# Designing a minibinder for an Oscillatoriales BFN domain-containing protein

The target was a BFN domain-containing protein from Oscillatoriales.

Target sequence: MNINDIKIAFISCFDFEDGNVIRGSILVTDYETKPLEFRVTEPIRPTNFQETLYGELLKEHIFVELIAAPLLTATETKSQLILVQEPLLLEINTRQEIPTILVIREDEPQYGLKTSTVQLNSINSNYPPLILTTSDNFSTELESIAKQLESIYYRRNILEPFDRSQLACQQVHEQNDKGVE

Starting binder: MKKKRKWTEVQGKRFRDKDGNIYTVKLAISNPLKPPHWSARILNIKTKKYYIIDNDKLDEMEEV

Predicted starting complex, target first:
């Protein structure tokens, strides 16, 4: 496949109302980060009972089972790569075949990352160095994926779609702030 | 009666299709780049199977 035909999905989860409300989004872009499809979920409000029963597993359950999987199924535009900034979302790799890659700035704290990371630099641009990682089942593809992303990162900031998604999701949330839940 | 619904109105509600199947809407999913289209993840309460459907299909169902 020509790199100019690649479509990238950016999946994010956002907390609102002091962590009582979670929404998810998926933004699919072309290689120039042009938006092709964008989806935002209605809020998920965990109950106190769910917090008690799931304990530390609650966020992964919400992010992956209740948000990311449905978003991927609902999205019509096919992508070849999924990028995330939340480590819990790497569990998407166990539920479908599109590689999901965690993207972190090199200058941010790297909580417990193991081997199988690849640095992504943009030598001919002003974009920050990035660290890429994925789950074990895609670790052998990580260097090839990083090379594909280098050709994009040279011209476009691949973190900016995450920022764009956050702003769009915030706008959706504020439009619906009448307490519809 | 058929009713055009907003994606913000359906989550958690139950609907019946023409065949009598009853579903709960588990997640409403907007599509801001293609209004007025949106999707819903629904659960058949009897079979426990999940589906993703478009709002046009949900608008054909009756709230119960």
């Amino acid at each position: 496949m020509n790199i100019n035909d690649i479509k990238i999905a950016f999946i994010s989860c956002f907390d609102f109302e002091d962590g009582n409300v979670i929404r998810g989004s998926i933004l699919v872009t072309d290689y120039e980060t042009k938006p092709l499809e964008f989806r935002v979920t209605e809020p998920i409000r965990p109950t106190n009972f769910q917090e008690t029963l799931y304990g530390e597993l609650l966020k992964e359950h919400i992010f992956v089972e209740l948000i990311a999987a449905p978003l991927l199924t609902a999205t019509e535009t096919k992508s070849q790569l999924i990028l995330v900034q939340e480590p819990l979302l790497l569990e998407i790799n166990t539920r479908q075949e599109i590689p999901t890659i965690l993207v972190i700035r090199e200058d941010e704290p790297q909580y417990g990352l193991k081997t199988s990371t690849v640095q992504l630099n943009s030598i001919n641009s002003n974009y920050p160095p990035l660290i890429l990682t994925t789950s074990d089942n895609f670790s052998t593809e990580l260097e090839s994926i990083a090379k594909q992303l280098e050709s994009i990162y040279y011209r476009r900031n691949i973190l900016e779609p995450f920022d764009r998604s956050q702003l769009a999701c915030q706008q959706v949330h504020e439009q619906n702030d009448k307490g519809v839940e | 009666m058929k009713k055009k619904r907003k994606w913000t109105e359906v989550q958690g509600k139950r609907f019946r299709d023409k065949d009598g199947n009853i579903y709960t809407v588990k997640l409403a999913i907007s599509n801001p780049l293609k209004p007025p289209h949106w999707s819903a993840r629904i659960l058949n309460i009897k079979t426990k199977k999940y589906y993703i459907i478009d709002n046009d299909k949900l608008d054909e169902m009756e709230e119960v």

All structures and binding changes here came from a computational model's assessment of predicted interfaces, and none was measured.

## The binder's second strand and its neighbours

The predicted effect of A28I with S39L, judged against the starting design, was a large reduction in binding. In the binder's second strand, I28 kept alanine's backbone hydrogen bond to target E42. In the third strand, L39 traded serine's hydrogen bond to target R39 for a contact with target A74. Leucine cannot offer arginine a polar partner, which may have mattered, but binder W7 also lost its contacts with target T41 and V172.

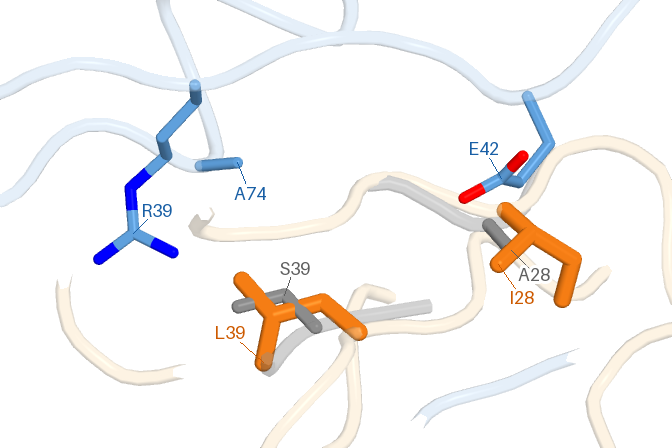
A28I and S39L near target R39, E42 and A74, with old side chains in gray, new ones in orange and target residues in blue. The close-ups each come from a single predicted structure, whose polar contacts are dashed; some don't hold up in repeat predictions, and the text doesn't count them.

For S30M with I52V, the computed binding call was a large loss. Binder S30, in the second strand, had bonded to the backbone of target V40 through both its own backbone and its hydroxyl. Methionine kept the backbone bond and lay against target V40 and V172. In the fourth strand, V52 still reached target T73 and A74. Bulk beside the paired backbones was a possible cause, though the contacts did not settle it.

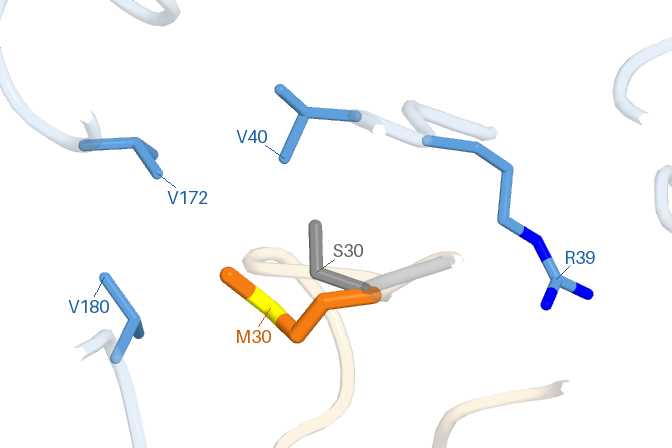
S30M with target R39, V40, V172 and V180.

Next came L27V with L33V, which was predicted to worsen binding sharply. Binder L27, in the second strand, had rested against target T41, I44 and P70, while L33 in the following loop met target E37 and F38. The model could not place this variant reliably, so there were no new contacts to compare. Valine may have been too short at either site.

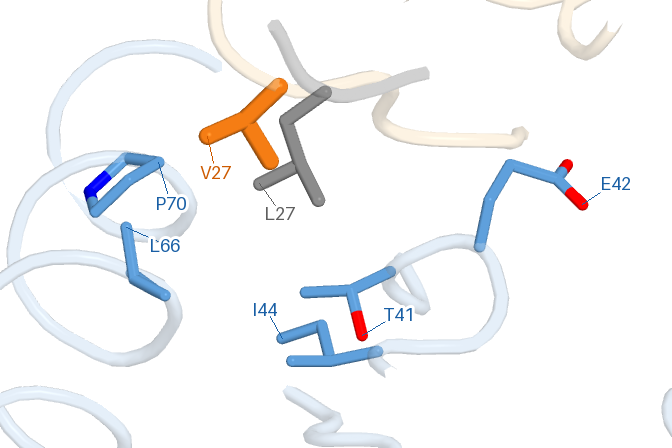
L27V with target T41, E42, I44, L66 and P70.

## The loop beside target residues 35 to 39

Against the target, the L33M and H37N variant performed better in the model than the starting design. Methionine kept leucine's contacts with target E37 and F38 and extended them to target P35 and L36, as a longer, flexible hydrophobic chain might. Further along the binder loop, N37 grazed target R39, where histidine had made no lasting contact. The wider reach was a plausible explanation, but neither replacement was tested alone. Both were carried forward in what became the current lead.

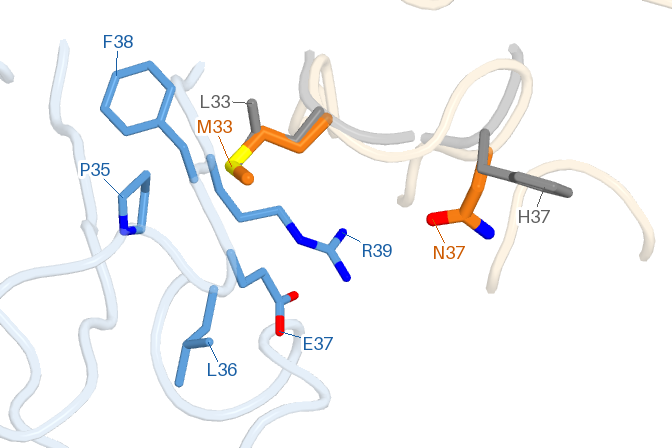
L33M and H37N with target P35, L36, E37, F38 and R39.

The modelled effect of Q11R with M33V was a steep drop in binding from the current lead. In the binder's N-terminal loop, R11 formed a salt bridge with target E42 but lost glutamine's hydrogen bond to the backbone of target P43. V33 gave up methionine's whole patch, from target P35 to F38. That fitted the idea that position 33 needed reach.

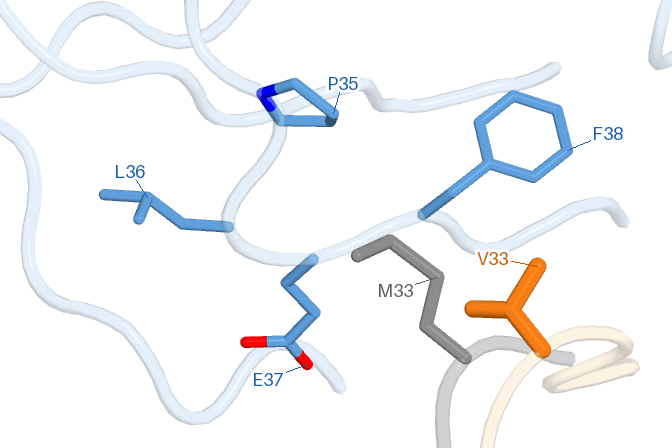
M33V with target P35, L36, E37 and F38.

## The strand pairing and the helix face

The predicted call for T8N with S30W was a loss of binding. Binder T8, in the N-terminal loop, had leaned on target E42, whereas asparagine only brushed E42 and N176. W30 kept the backbone bond to target V40 and, like methionine before it, replaced the hydroxyl's bond with contacts to V40 and V172. Extra hydrophobic contact here again came without any overall benefit.

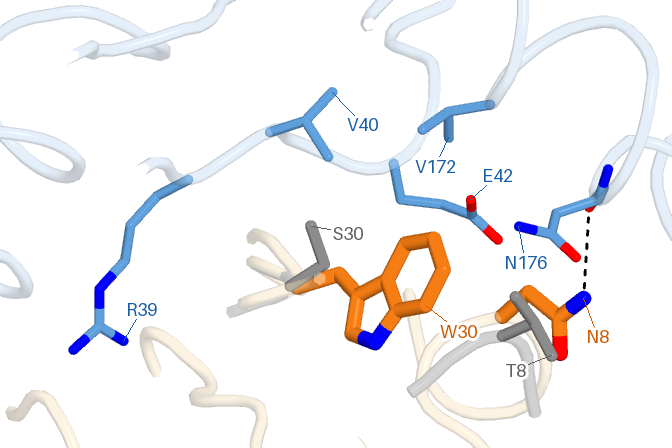
S30W and T8N with target R39, V40, E42, V172 and N176.

Then came R41P with I52E, which was expected to weaken binding severely. Binder R41, in the third strand, had lain against P70 on a target helix, and binder I52 against T73 and A74 on the same helix. No trustworthy complex emerged. Proline lacks the backbone NH that strands use for pairing, and glutamate would put a charge against a largely nonpolar surface, so either could have been responsible.

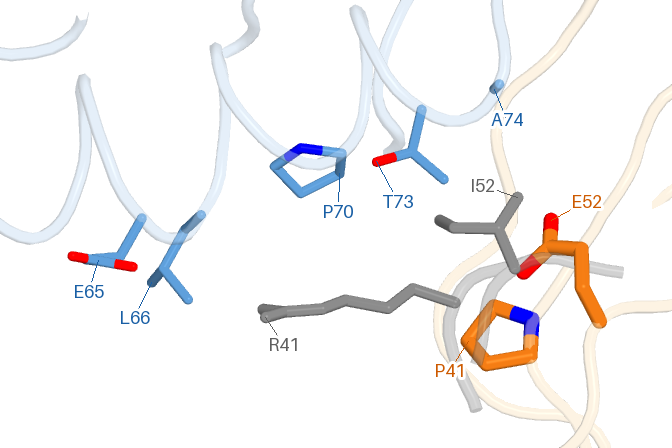
I52E and R41P with target E65, L66, P70, T73 and A74.

The S30I and N31D variant performed worse than the current lead in the prediction. I30 kept only the backbone bond to target V40. Just past the strand's end, D31 retained asparagine's contact with target R39 and added a salt bridge, while binder W7 shifted from target T41 and V172 toward P43 and N176. The favorable charge pair did not rescue the variant, perhaps because position 30 had again grown larger.

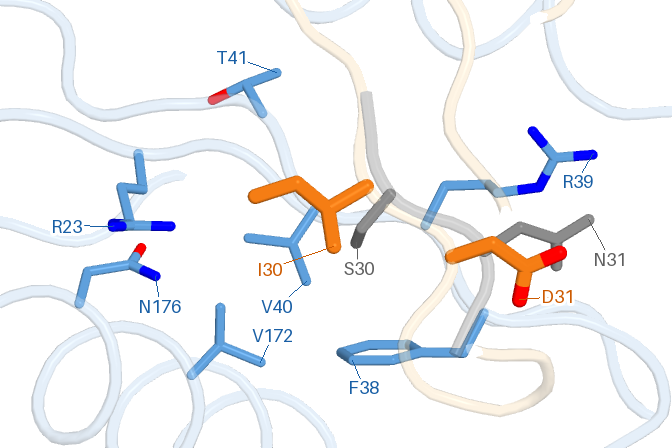
S30I and N31D with nearby target residues, including F38, R39, V40 and V172.

The computed effect of K34V with R41Y was a reduction in binding. Binder K34, in the loop after the second strand, had formed a salt bridge with target E76, and valine made no lasting contact. Y41 still met target P70, as arginine had. Both replacements removed positive charge facing an acidic target, which may explain the decline.

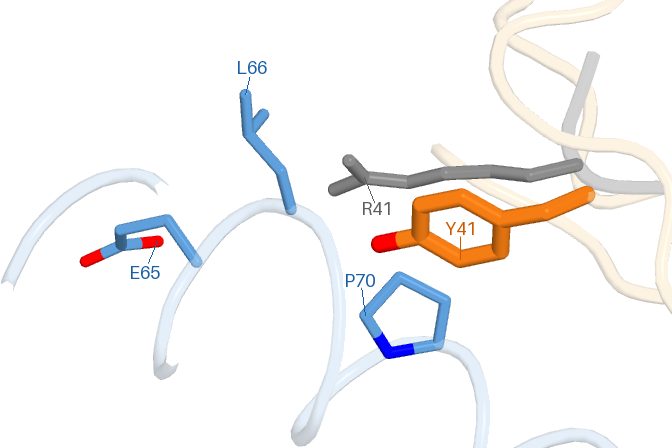
R41Y with target E65, L66 and P70.

For I29P with N31L, the model's call was a large loss of binding. Binder I29, midway through the pairing segment, had contacted target R39, P70 and A74, and N31 had sat against target R39. The variant's position on the target was too uncertain to interpret. Proline could have distorted the strand, and leucine would have offered the arginine no polar group.

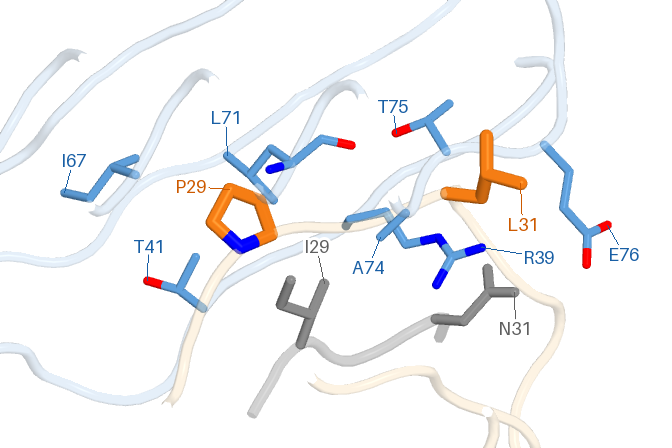
I29P and N31L, superimposed on the earlier design's pose, with target residues including R39, L71, A74 and E76.

The pair I29E and P32V was also predicted to worsen binding greatly. E29 lost target R39 and P70 and lay against T41, L71 and A74, a mostly nonpolar setting for a carboxylate. In the adjoining loop, V32 kept proline's contact with target F38, added a backbone hydrogen bond to it and reached V40 and V172. Binder S30 lost its hydroxyl bond to target V40. The cost of burying a charge may have outweighed the new contacts.

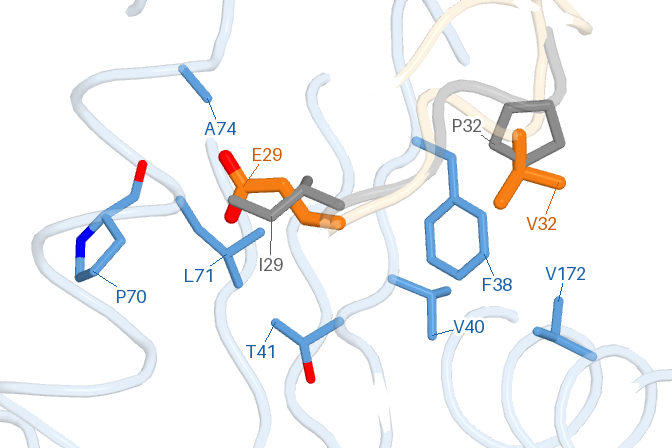
I29E and P32V with target F38, V40, T41, P70, L71, A74 and V172.

## The N-terminal loop and the surface around target E42

In the model, the W7D and I29V variant bound less well than the current lead. Tryptophan, in the binder's N-terminal loop, had covered target T41, E42 and V172. Aspartate met only E42, bringing like charges together. V29 kept target R39 but no longer reached P70 or A74, so both replacements shrank the contact surface.

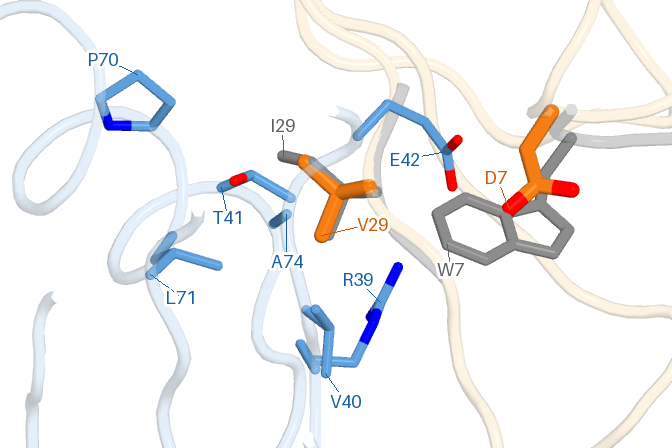
I29V and W7D with target residues including R39, T41, E42, P70 and A74.

The predicted effect of Q11N with I29V was a large reduction in binding. The shorter N11 still touched target E42 but lost the hydrogen bond to the backbone of target P43. V29 again met only target R39. Both valine variants had lost ground, suggesting that isoleucine's reach to the helix mattered, although each carried another replacement.

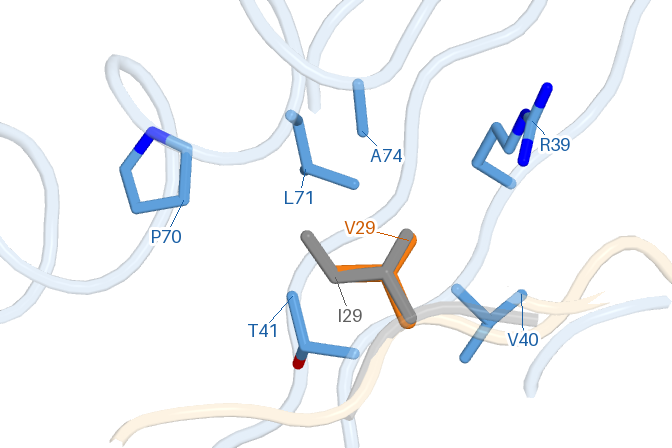
I29V with target R39, V40, T41, P70, L71 and A74.

The computed binding call for W7R with S30A was a gain. R7 gave up target T41 and V172 but formed a salt bridge with E42 and a hydrogen bond with N176, despite lying near the like-charged target R23. A30 kept the backbone bond to target V40 without serine's hydroxyl bond. That bond therefore seemed dispensable, making size a likelier problem for the earlier replacements at 30. Credit could not be divided between R7 and A30, and both entered the current lead.

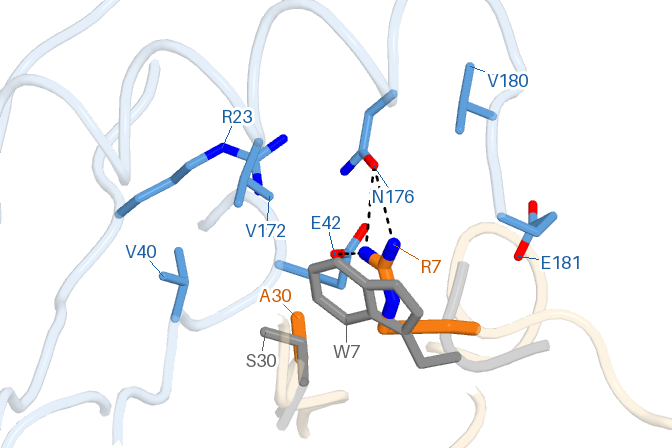
W7R and S30A with target residues including R23, V40, E42, V172 and N176.

After that came L27M with P35K, which was predicted to weaken binding considerably. M27 kept target T41 and I44 and picked up E42, but lost P70. Binder loop position 35 made no lasting contact as either proline or lysine. Elsewhere, binder Q11 lost its bond to target P43, and binder M33 lost target L36. Leucine's branched shape may have fitted better, or removing proline may have loosened the loop.

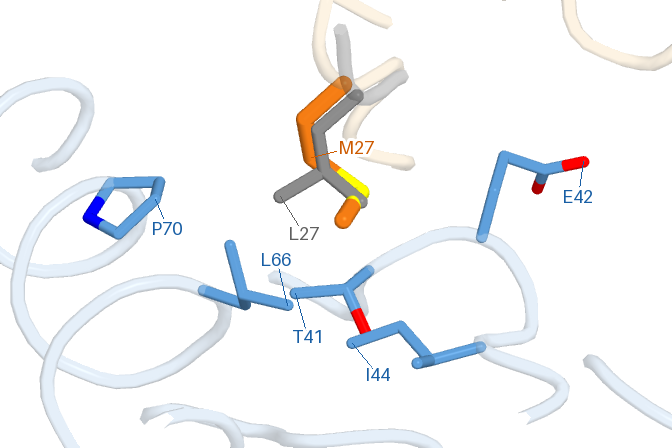
L27M with target T41, E42, I44, L66 and P70.

The Q11R and P36G variant performed on par with the current lead in the model and was not carried forward. This time R11 kept the bond to the backbone of target P43 while forming a salt bridge with E42, and binder R7 switched from target E42 to D177. Binder loop position 36 had no stable contact before or after. One arginine seemed simply to take over from the other. The tolerance of R11 here also pointed toward M33V as the likelier problem in their earlier pairing.

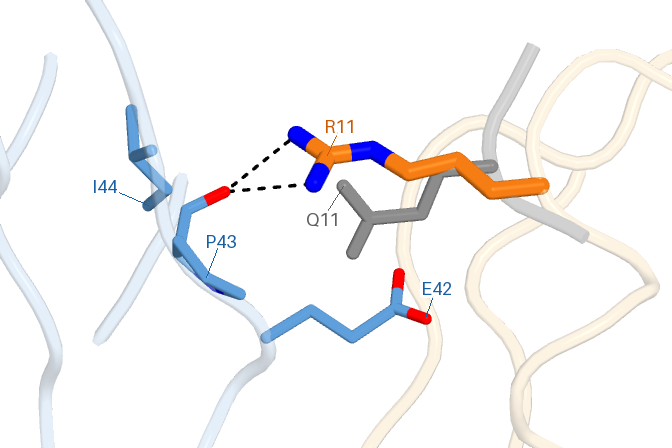
Q11R with target E42, P43 and I44.

The modelled effect of R7E with I52V was neutral, and the current lead stayed. E7 lost the salt bridge to target E42 and the hydrogen bond to N176, and sat against E42 with a like charge. V52 kept target T73 and A74, and binder I29 regained A74. The contacts did not explain why the charge reversal was tolerated, but the result cautioned against crediting the earlier gain to R7's salt bridge. It also made S30M the likelier culprit in the earlier I52V variant.

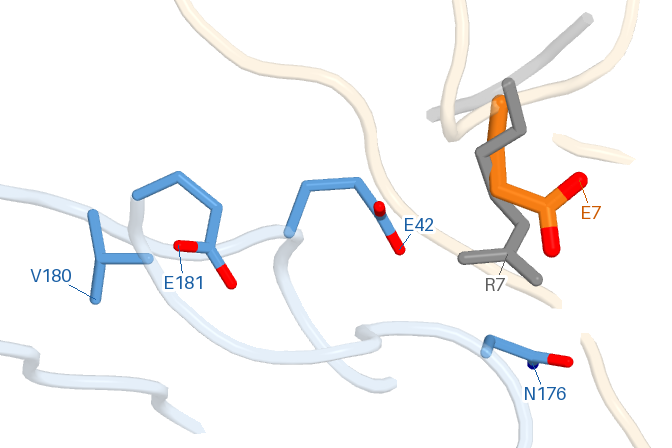
R7E with target E42, N176, V180 and E181.

## The whole interface

The best design carried W7R, S30A, L33M and H37N. It was predicted to bind better than the starting design, and its interface was modelled with confidence.

Final binder: MKKKRKRTEVQGKRFRDKDGNIYTVKLAIANPMKPPNWSARILNIKTKKYYIIDNDKLDEMEEV

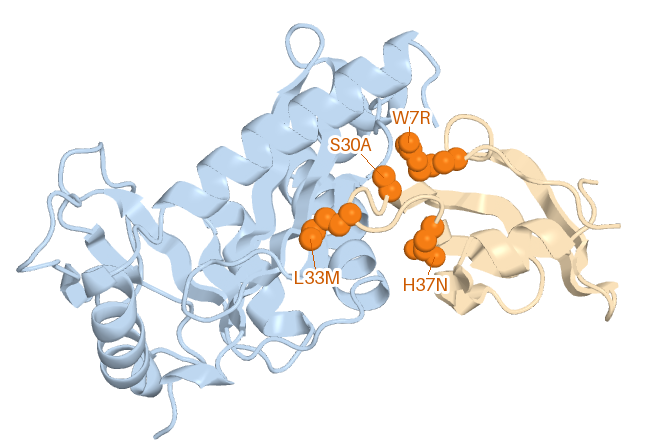
The final complex, with the target in pale blue, the binder in pale orange and the side chains that differ from the start as orange spheres.

The predictions favored a binder strand paired with the target through backbone hydrogen bonds, from position 28 to target E42 and from position 30 to target V40. Position 30 did best with a small side chain. The hydrophobic core of the interface favored leucine at 27, against target T41, I44 and P70, and isoleucine at 29, reaching the target helix. Isoleucine or valine at 52 covered target T73 and A74, and a long, flexible methionine at 33 spanned target P35 to F38.

Around that core, the favored design kept serine at 39 for target R39, arginine at 41 for target E65 and P70, and lysine at 34. Position 11 appeared to need a polar side chain long enough to reach the backbone of target P43, while position 7 accepted either charge.

The predictions argued against bulk at 30, valine at 27, 29 or 33, proline within the strands, and glutamate facing the nonpolar helix surface at 29 or 52. Because every variant combined replacements, these preferences remain inferences about individual positions.